# Mutating a minibinder against a DUF2218 domain

A histidine near the end of a β-strand, flanked in sequence by two more histidines, marked the binding site on this target, a DUF2218 domain-containing protein from Pseudonocardiaceae. The binder was a helical miniprotein of 91 residues. All structures and outcomes here were computed, with each design judged at its modelled interface, and none was measured.

Target sequence: MIVVIADEFGEDRSTTHTLPRKAGSMPTATGLTETSRARRYLSQLCKHLSNRGMHVETSGDTYGFADFGFGTCTLHAHPHGLVIELDVSEPRALKRAQQALTRDIERFGRRDALTVTWGP

Starting binder: SGAELRLFALALRYRRADPEEQFKAMIEYVKKKAPPEVRRKIEKNEKEIIRRLRKLAKKHYRDPRYGQILVEALMKILKGLSPDAPEILRQ

Co-folded model of the target and the binder:
Amino acid sequence: MIVVIADEFGEDRSTTHTLPRKAGSMPTATGLTETSRARRYLSQLCKHLSNRGMHVETSGDTYGFADFGFGTCTLHAHPHGLVIELDVSEPRALKRAQQALTRDIERFGRRDALTVTWGP
Amino acid sequence: SGAELRLFALALRYRRADPEEQFKAMIEYVKKKAPPEVRRKIEKNEKEIIRRLRKLAKKHYRDPRYGQILVEALMKILKGLSPDAPEILRQ
């Protein structure tokens, strides 16, 4: 990858550090919500987070990104459900983000009895 | 259905850090759920499955549907190995 980028146009994107990913010690979690309406709920959640003043980026209704300041969240819609990836600054912030997102998803998906299963 | 979502999550989780770990994690998940006959076919063909998934990953790594593309490809490969495998995994 890096060699290809450097060869193509002399664009020097090969830094010696990794991508702007947080270090492996960053608290992370993955949430899974089974639903046939993942695209709808992804759009609804992204709009909600944006209305709360967070920086939100989307690609259609299948991908979303939100920056909370203390961490980030990515959302991916799959035909069988929603995948939520959290990457936050500290363990207590991770627990709070998990709880807040769970409340939001359960509220938006009350009709569908949505739940979130969190794991590493 | 839950299996496809979990495979999708695994594809997404490892895409950023180590693409080869992504393929191994997806294959290990499928091997764990597979009956012995299907598991043996997966094991026999594991290098080829990884090769095909790697090719697709390189082609589609910037595609917003990246995870779905890899999961669909894996399910199609499994159907080729054992026609019943996709349905068994969807249990």

That histidine was target H78, between H76 on the strand and H80 in the following loop. The binder laid its first helix across this stretch and the neighbouring target residues L32, E34 and V83, while its fourth helix reached target P79. Each round tested one mutation against the reference, meaning the best design up to that point.

## Round 1: E21K

Binder E21, in helix 2, had no steady contact with the target. Once E21K was introduced, the binder was predicted to be neither tighter nor weaker, and the reference stayed. The lysine made no lasting contact either, so the charge reversal probably lay too far from the interface to matter.

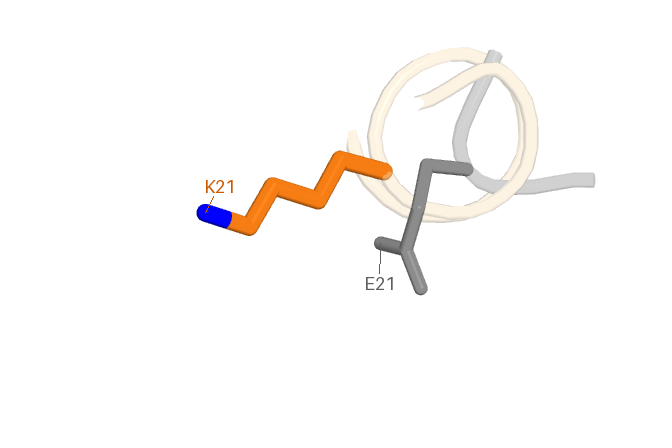
E21K, with no target residue near enough to draw; close-ups show the old side chain in gray, the new one in orange and target residues in blue. Throughout, dashed lines are the polar contacts of just the one model drawn; some don't hold up in repeat predictions, and the text doesn't count them.

## Round 2: E4K

Binder E4, in helix 1, hydrogen-bonded to target H80 and rested against its ring. The modelled grip of the E4K variant loosened, and it was dropped. The variant could not be placed on the target with confidence. Glutamate can accept a hydrogen bond from histidine, whereas lysine cannot and brings the opposite charge, which may explain the loss.

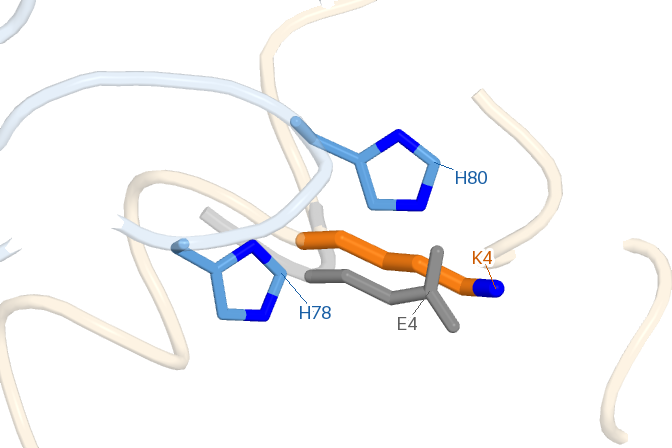
E4K laid onto the reference pose, with target H78 and H80.

## Round 3: Q68M

Binder Q68, in helix 4, lay against target P79. The Q68M variant was predicted to bind better and became the reference. The pose shifted, and the methionine touched target H78 as well as P79. A flexible, nonpolar side chain plausibly suited these rings better than an amide that favors water.

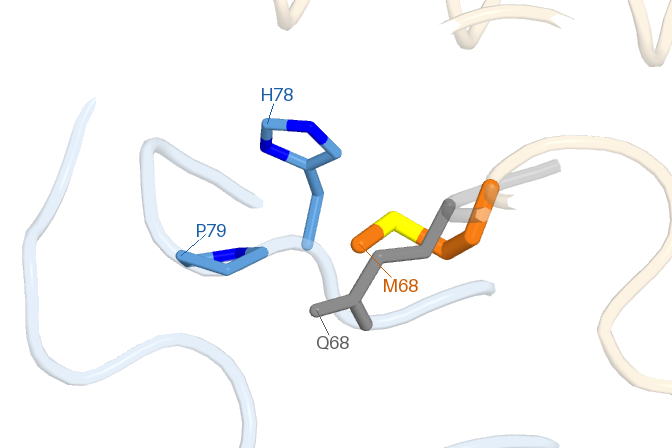
Q68M with target H78 and P79.

## Round 4: G67A

Binder G67, in helix 4, made no steady target contact. Predicted binding after G67A improved greatly, and the mutation was carried forward alongside Q68M.

The alanine did not engage the target either, but the pose moved. Binder R15 gained a salt bridge with target E85, and binder E4 gained packing against target H78 while losing its hydrogen bond to H80. Alanine favors a helix more than glycine does, so it may have steadied helix 4 and indirectly changed how the binder sat.

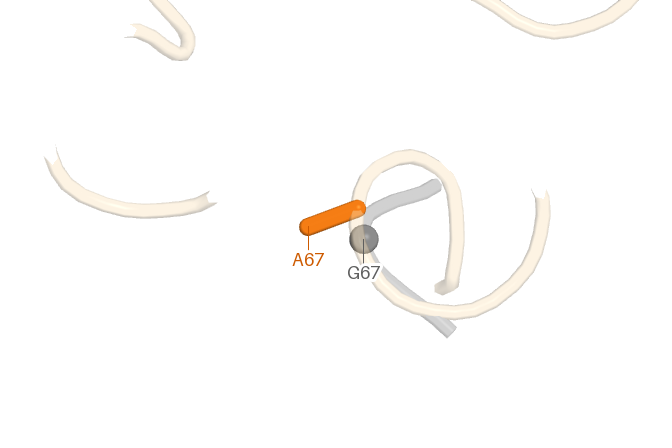
G67A, with the old binder laid onto the new pose and no target residue near enough to draw.

## Round 5: P64V

Binder P64, in the loop before helix 4, had no lasting contact with the target. Computed engagement by the P64V variant was essentially unchanged, so the reference was retained. The pose shifted and the valine grazed target S59, apparently too lightly to help.

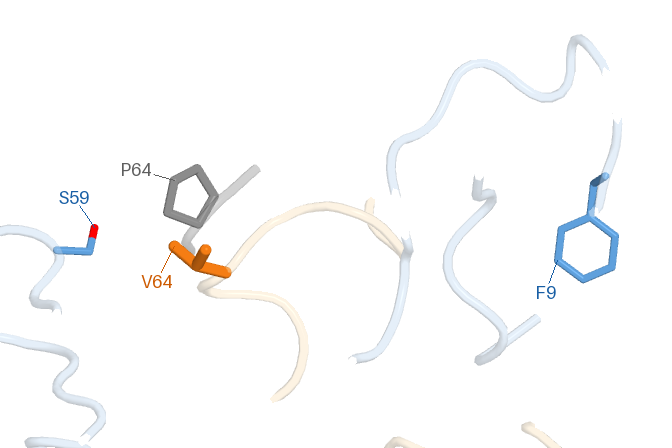
P64V with target F9 and S59.

## Round 6: E4F

Binder E4 now rested against target H78 and H80. With E4F introduced, the binder became much weaker in the prediction, and the mutation was discarded. No reliable pose emerged. Aromatic rings can stack with histidine, but here both phenylalanine and lysine fared worse than glutamate, suggesting that its size or its carboxylate suited this spot.

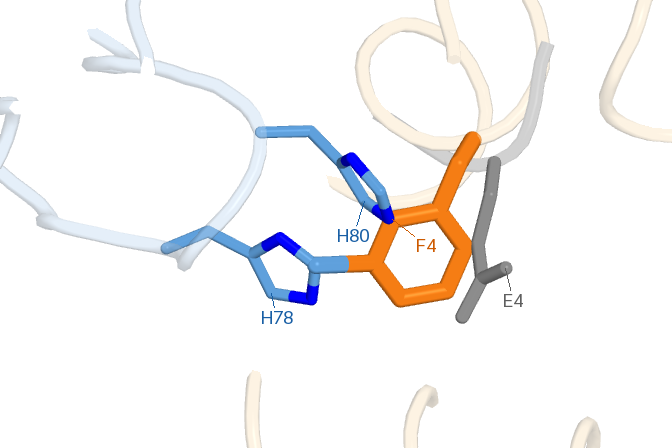
E4F with target H78 and H80.

## Round 7: L12H

Binder L12, in helix 1, packed against target H76 and V83. The predicted grip of the L12H variant loosened sharply, leaving the reference in place. Its position on the target was uncertain. A flat, polar imidazole was probably a poor substitute for a branched hydrocarbon next to the target valine.

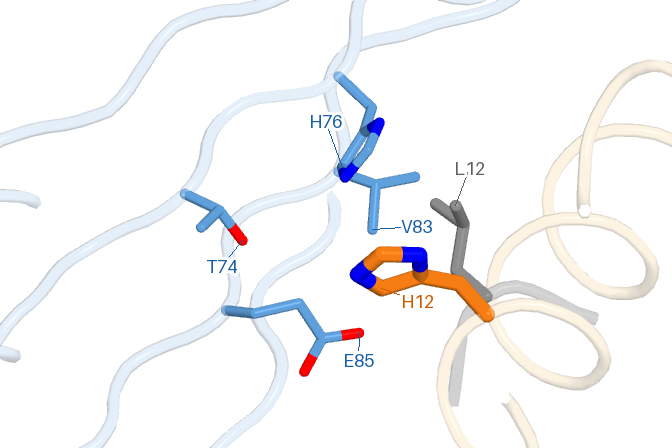
L12H with target T74, H76, V83 and E85.

## Round 8: S1D

Binder S1, at the N-terminus, held no steady contact with the target. The S1D variant was predicted to bind worse and was not kept. The aspartate only brushed target H80, and that faint contact did not explain the decline.

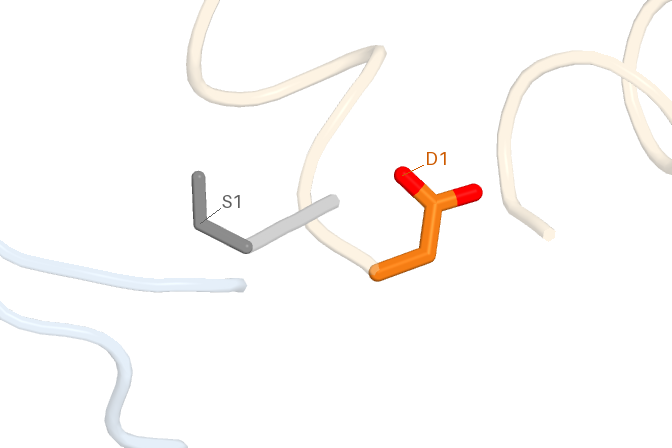
S1D, with the old binder laid onto the new pose and no target residue near enough to draw.

## Round 9: F8E

Binder F8, in helix 1, covered target H76, H78 and V83. Modelled binding after F8E fell steeply, and the reference stood. The variant had no dependable pose. Glutamate removed a broad aromatic surface and would have put a charge beside the target valine, where shedding its water was likely to be costly.

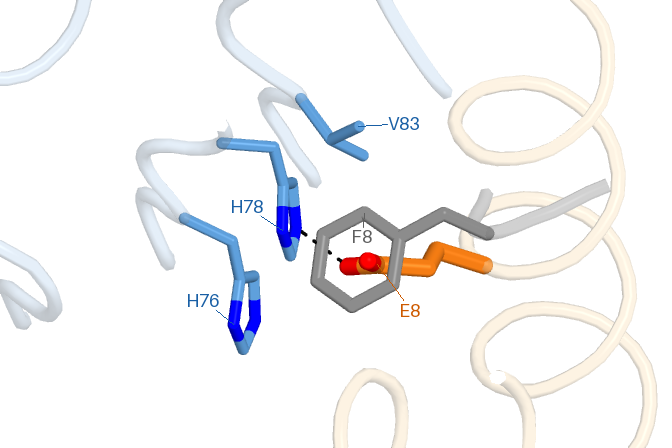
F8E with target H76, H78 and V83.

## Round 10: P19N

Binder P19, in helix 2, had no steady target contact. Predicted engagement by the P19N variant waned, and it was set aside. The asparagine formed no lasting contact, but the pose shifted, breaking the salt bridge from binder R15 to target E85 and the packing of binder E4 on target H78. The rigid proline may have helped position the nearby loop carrying R15.

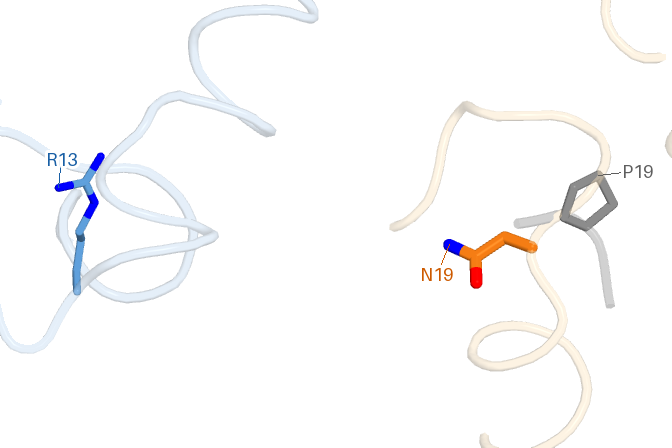
P19N with target R13.

## Round 11: L5T

Binder L5, in helix 1, nestled among target E34, H78, H80 and G81. Once L5T was introduced, the binder was expected to be far weaker, so the leucine stayed. The variant could not be confidently placed. Threonine is shorter, more polar and less suited to a helix, and it probably left unfilled the space beside the target glycine.

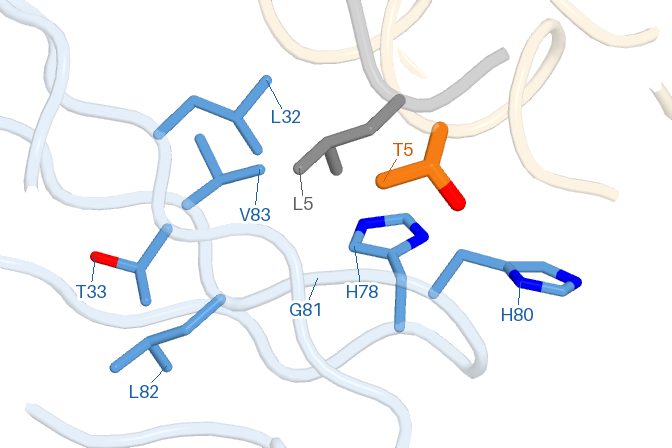
L5T with target L32, T33, H78, H80, G81, L82 and V83.

## Round 12: L12R

Binder L12 again came under test, at its contact with target H76 and V83. The computed grip of the L12R variant slackened greatly, and it was rejected. No trustworthy pose was found. Although target E85 lay nearby as a possible partner for arginine, the position seemed to depend on leucine's compact, nonpolar fit.

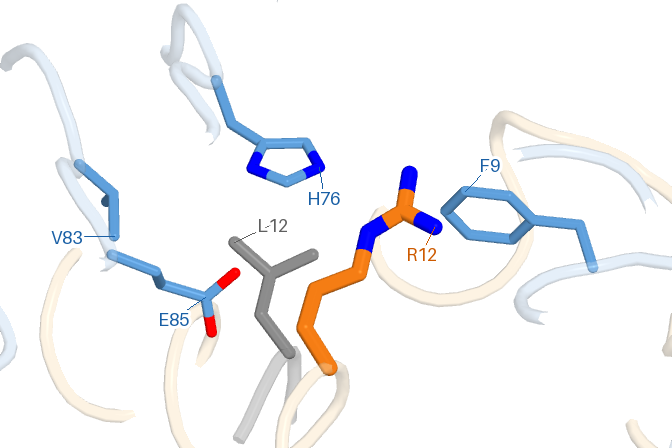
L12R laid onto the reference pose, with target F9, H76, V83 and E85.

## Round 13: L5R

Binder L5 still sat against target E34, H78, H80 and G81. The L5R variant was predicted to bind far worse, and the reference held. Its pose was unresolved, giving no evidence of pairing with target E34. With both a small polar residue and a long charged one losing here, the site appeared to need a hydrophobic side chain of about leucine's size.

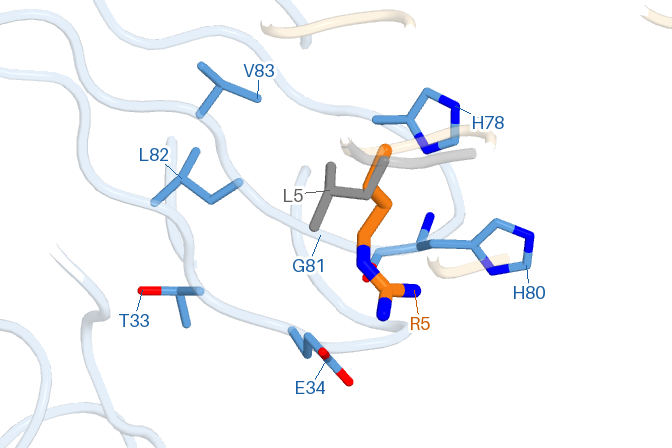
L5R laid onto the reference pose, with target T33, E34, H78, H80, G81, L82 and V83.

## Round 14: M68D

In the current reference, binder M68 leaned on target H78. Predicted binding after M68D was reduced, so the methionine remained. The aspartate scarcely reached H78. Binder S1 gained packing against target H80, and binder E4 traded its H78 contact for a hydrogen bond to H80, but these changes did not compensate. Methionine's advantage over both glutamine and aspartate pointed to a preference for a long, nonpolar side chain.

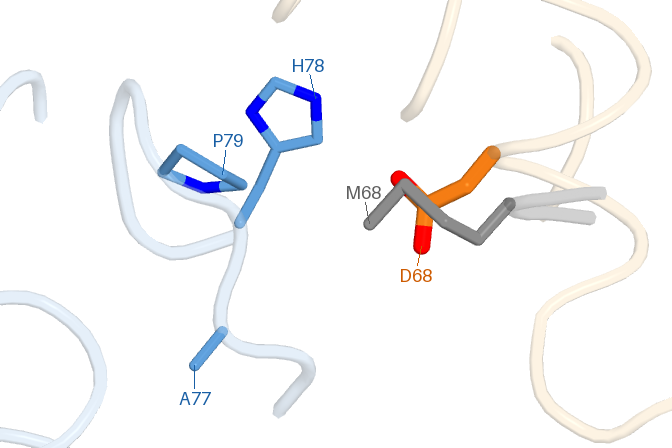
M68D with target A77, H78 and P79.

## Round 15: H60R

Binder H60, in helix 3, made no steady target contact. Modelled engagement by the H60R variant intensified, and it became the reference, joining Q68M and G67A.

The arginine had no lasting target contact either. Binder E4 regained its hydrogen bond to target H80 and stopped packing against H78. The same exchange had accompanied a loss in round 14, however, so the contacts alone did not account for the gain.

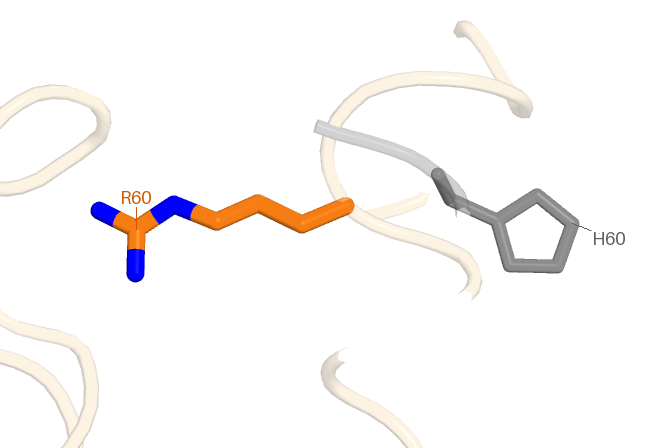
H60R, with no target residue near enough to draw.

## Round 16: R13L

Binder R13, in helix 1, only grazed target E85 and P120. With R13L in place, the predicted binder became much weaker, and the arginine was kept. The variant had no convincing pose. Such light contacts hardly explained so large a loss, though a positive charge near target E85 may have mattered.

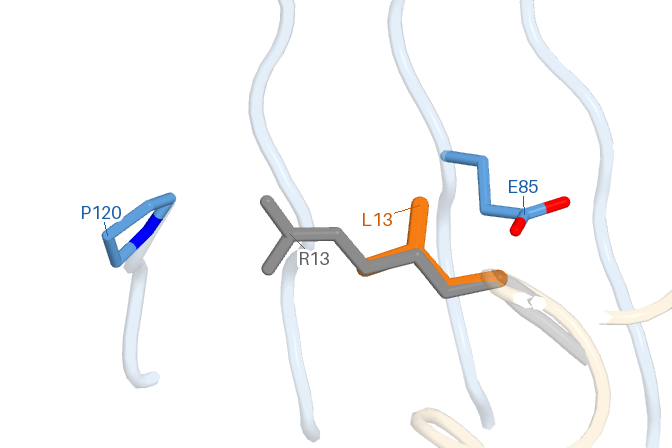
R13L laid onto the reference pose, with target E85 and P120.

## Round 17: L12M

Binder L12 continued to span target H76 and V83. The predicted grip of the L12M variant loosened greatly, and it was not adopted. The methionine kept the contact with H76 but lost V83. Hydrophobicity alone therefore seemed insufficient: histidine, arginine and methionine all lacked the branched shape with which leucine met both residues.

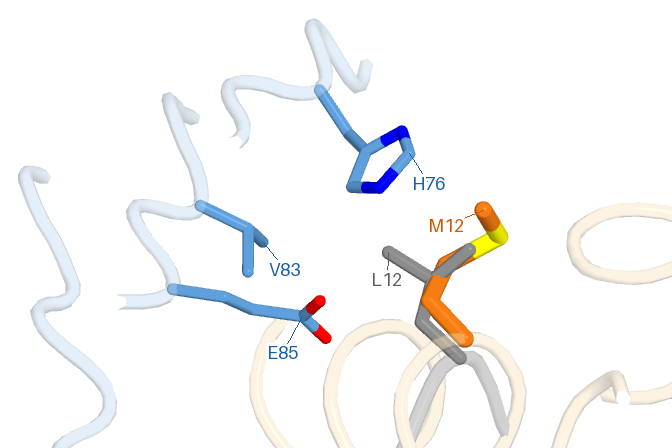
L12M with target H76, V83 and E85.

## Round 18: F8N

Binder F8 still lay over target H76, H78 and V83. The F8N variant was computed to bind far worse, and the phenylalanine stayed. Its placement was unreliable. Since neutral asparagine did poorly just as glutamate had, the loss of the large nonpolar ring was a likelier common cause than charge.

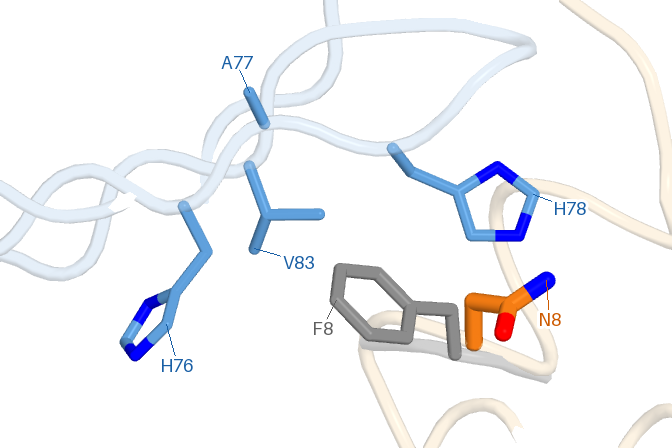
F8N laid onto the reference pose, with target H76, A77, H78 and V83.

## Round 19: S1Q

Binder S1 now made a backbone hydrogen bond to target H80. Predicted binding after S1Q was about the same, and the reference was unchanged. The glutamine touched H80 only lightly, suggesting that the hydrogen bond contributed little. The terminus tolerated this neutral replacement better than it had the earlier aspartate.

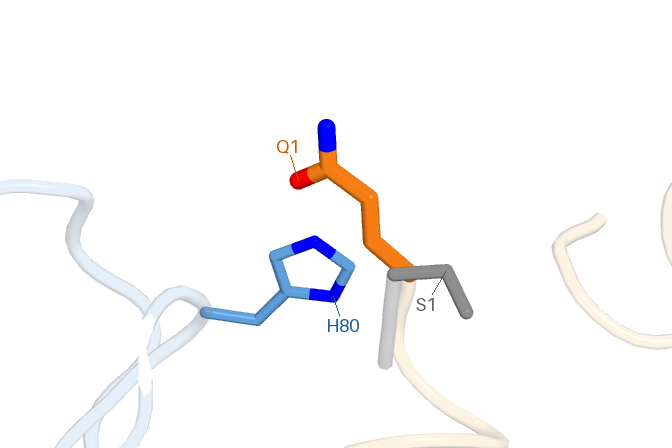
S1Q with target H80.

## The final design

The best design carried H60R, G67A and Q68M. It was predicted to bind far better than the start, with a confidently modelled interface.

Final binder: SGAELRLFALALRYRRADPEEQFKAMIEYVKKKAPPEVRRKIEKNEKEIIRRLRKLAKKRYRDPRYAMILVEALMKILKGLSPDAPEILRQ

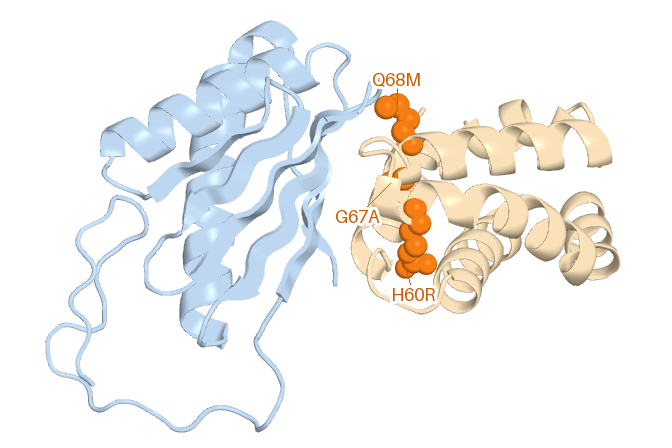
The whole final complex, with the target in pale blue, the binder in pale orange and the side chains that differ from the start as orange spheres.

## What this target wants from a binder

The predictions favored a hydrophobic helix face laid across the target's histidines and V83. Its core was a leucine at binder position 5 against target L32, E34, H78, H80 and G81, a phenylalanine at 8 over target H76, H78 and V83, and a leucine at 12 spanning target H76 and V83. Binder R6 and A9 also touched target L32 and V83, respectively, but were never varied.

Around that core, the models preferred glutamate at binder position 4, hydrogen-bonded to target H80, and methionine at 68, beside target P79. Binder R15 formed a salt bridge with target E85, though it was not tested directly. Alanine at 67, arginines at 13 and 60, and proline at 19 were also favored despite little or no direct contact.

The predictions argued against polar or charged residues at binder positions 5, 8 and 12, and even against methionine at 12. They also disfavored lysine or phenylalanine at 4, leucine at 13, and aspartate at 1 or 68.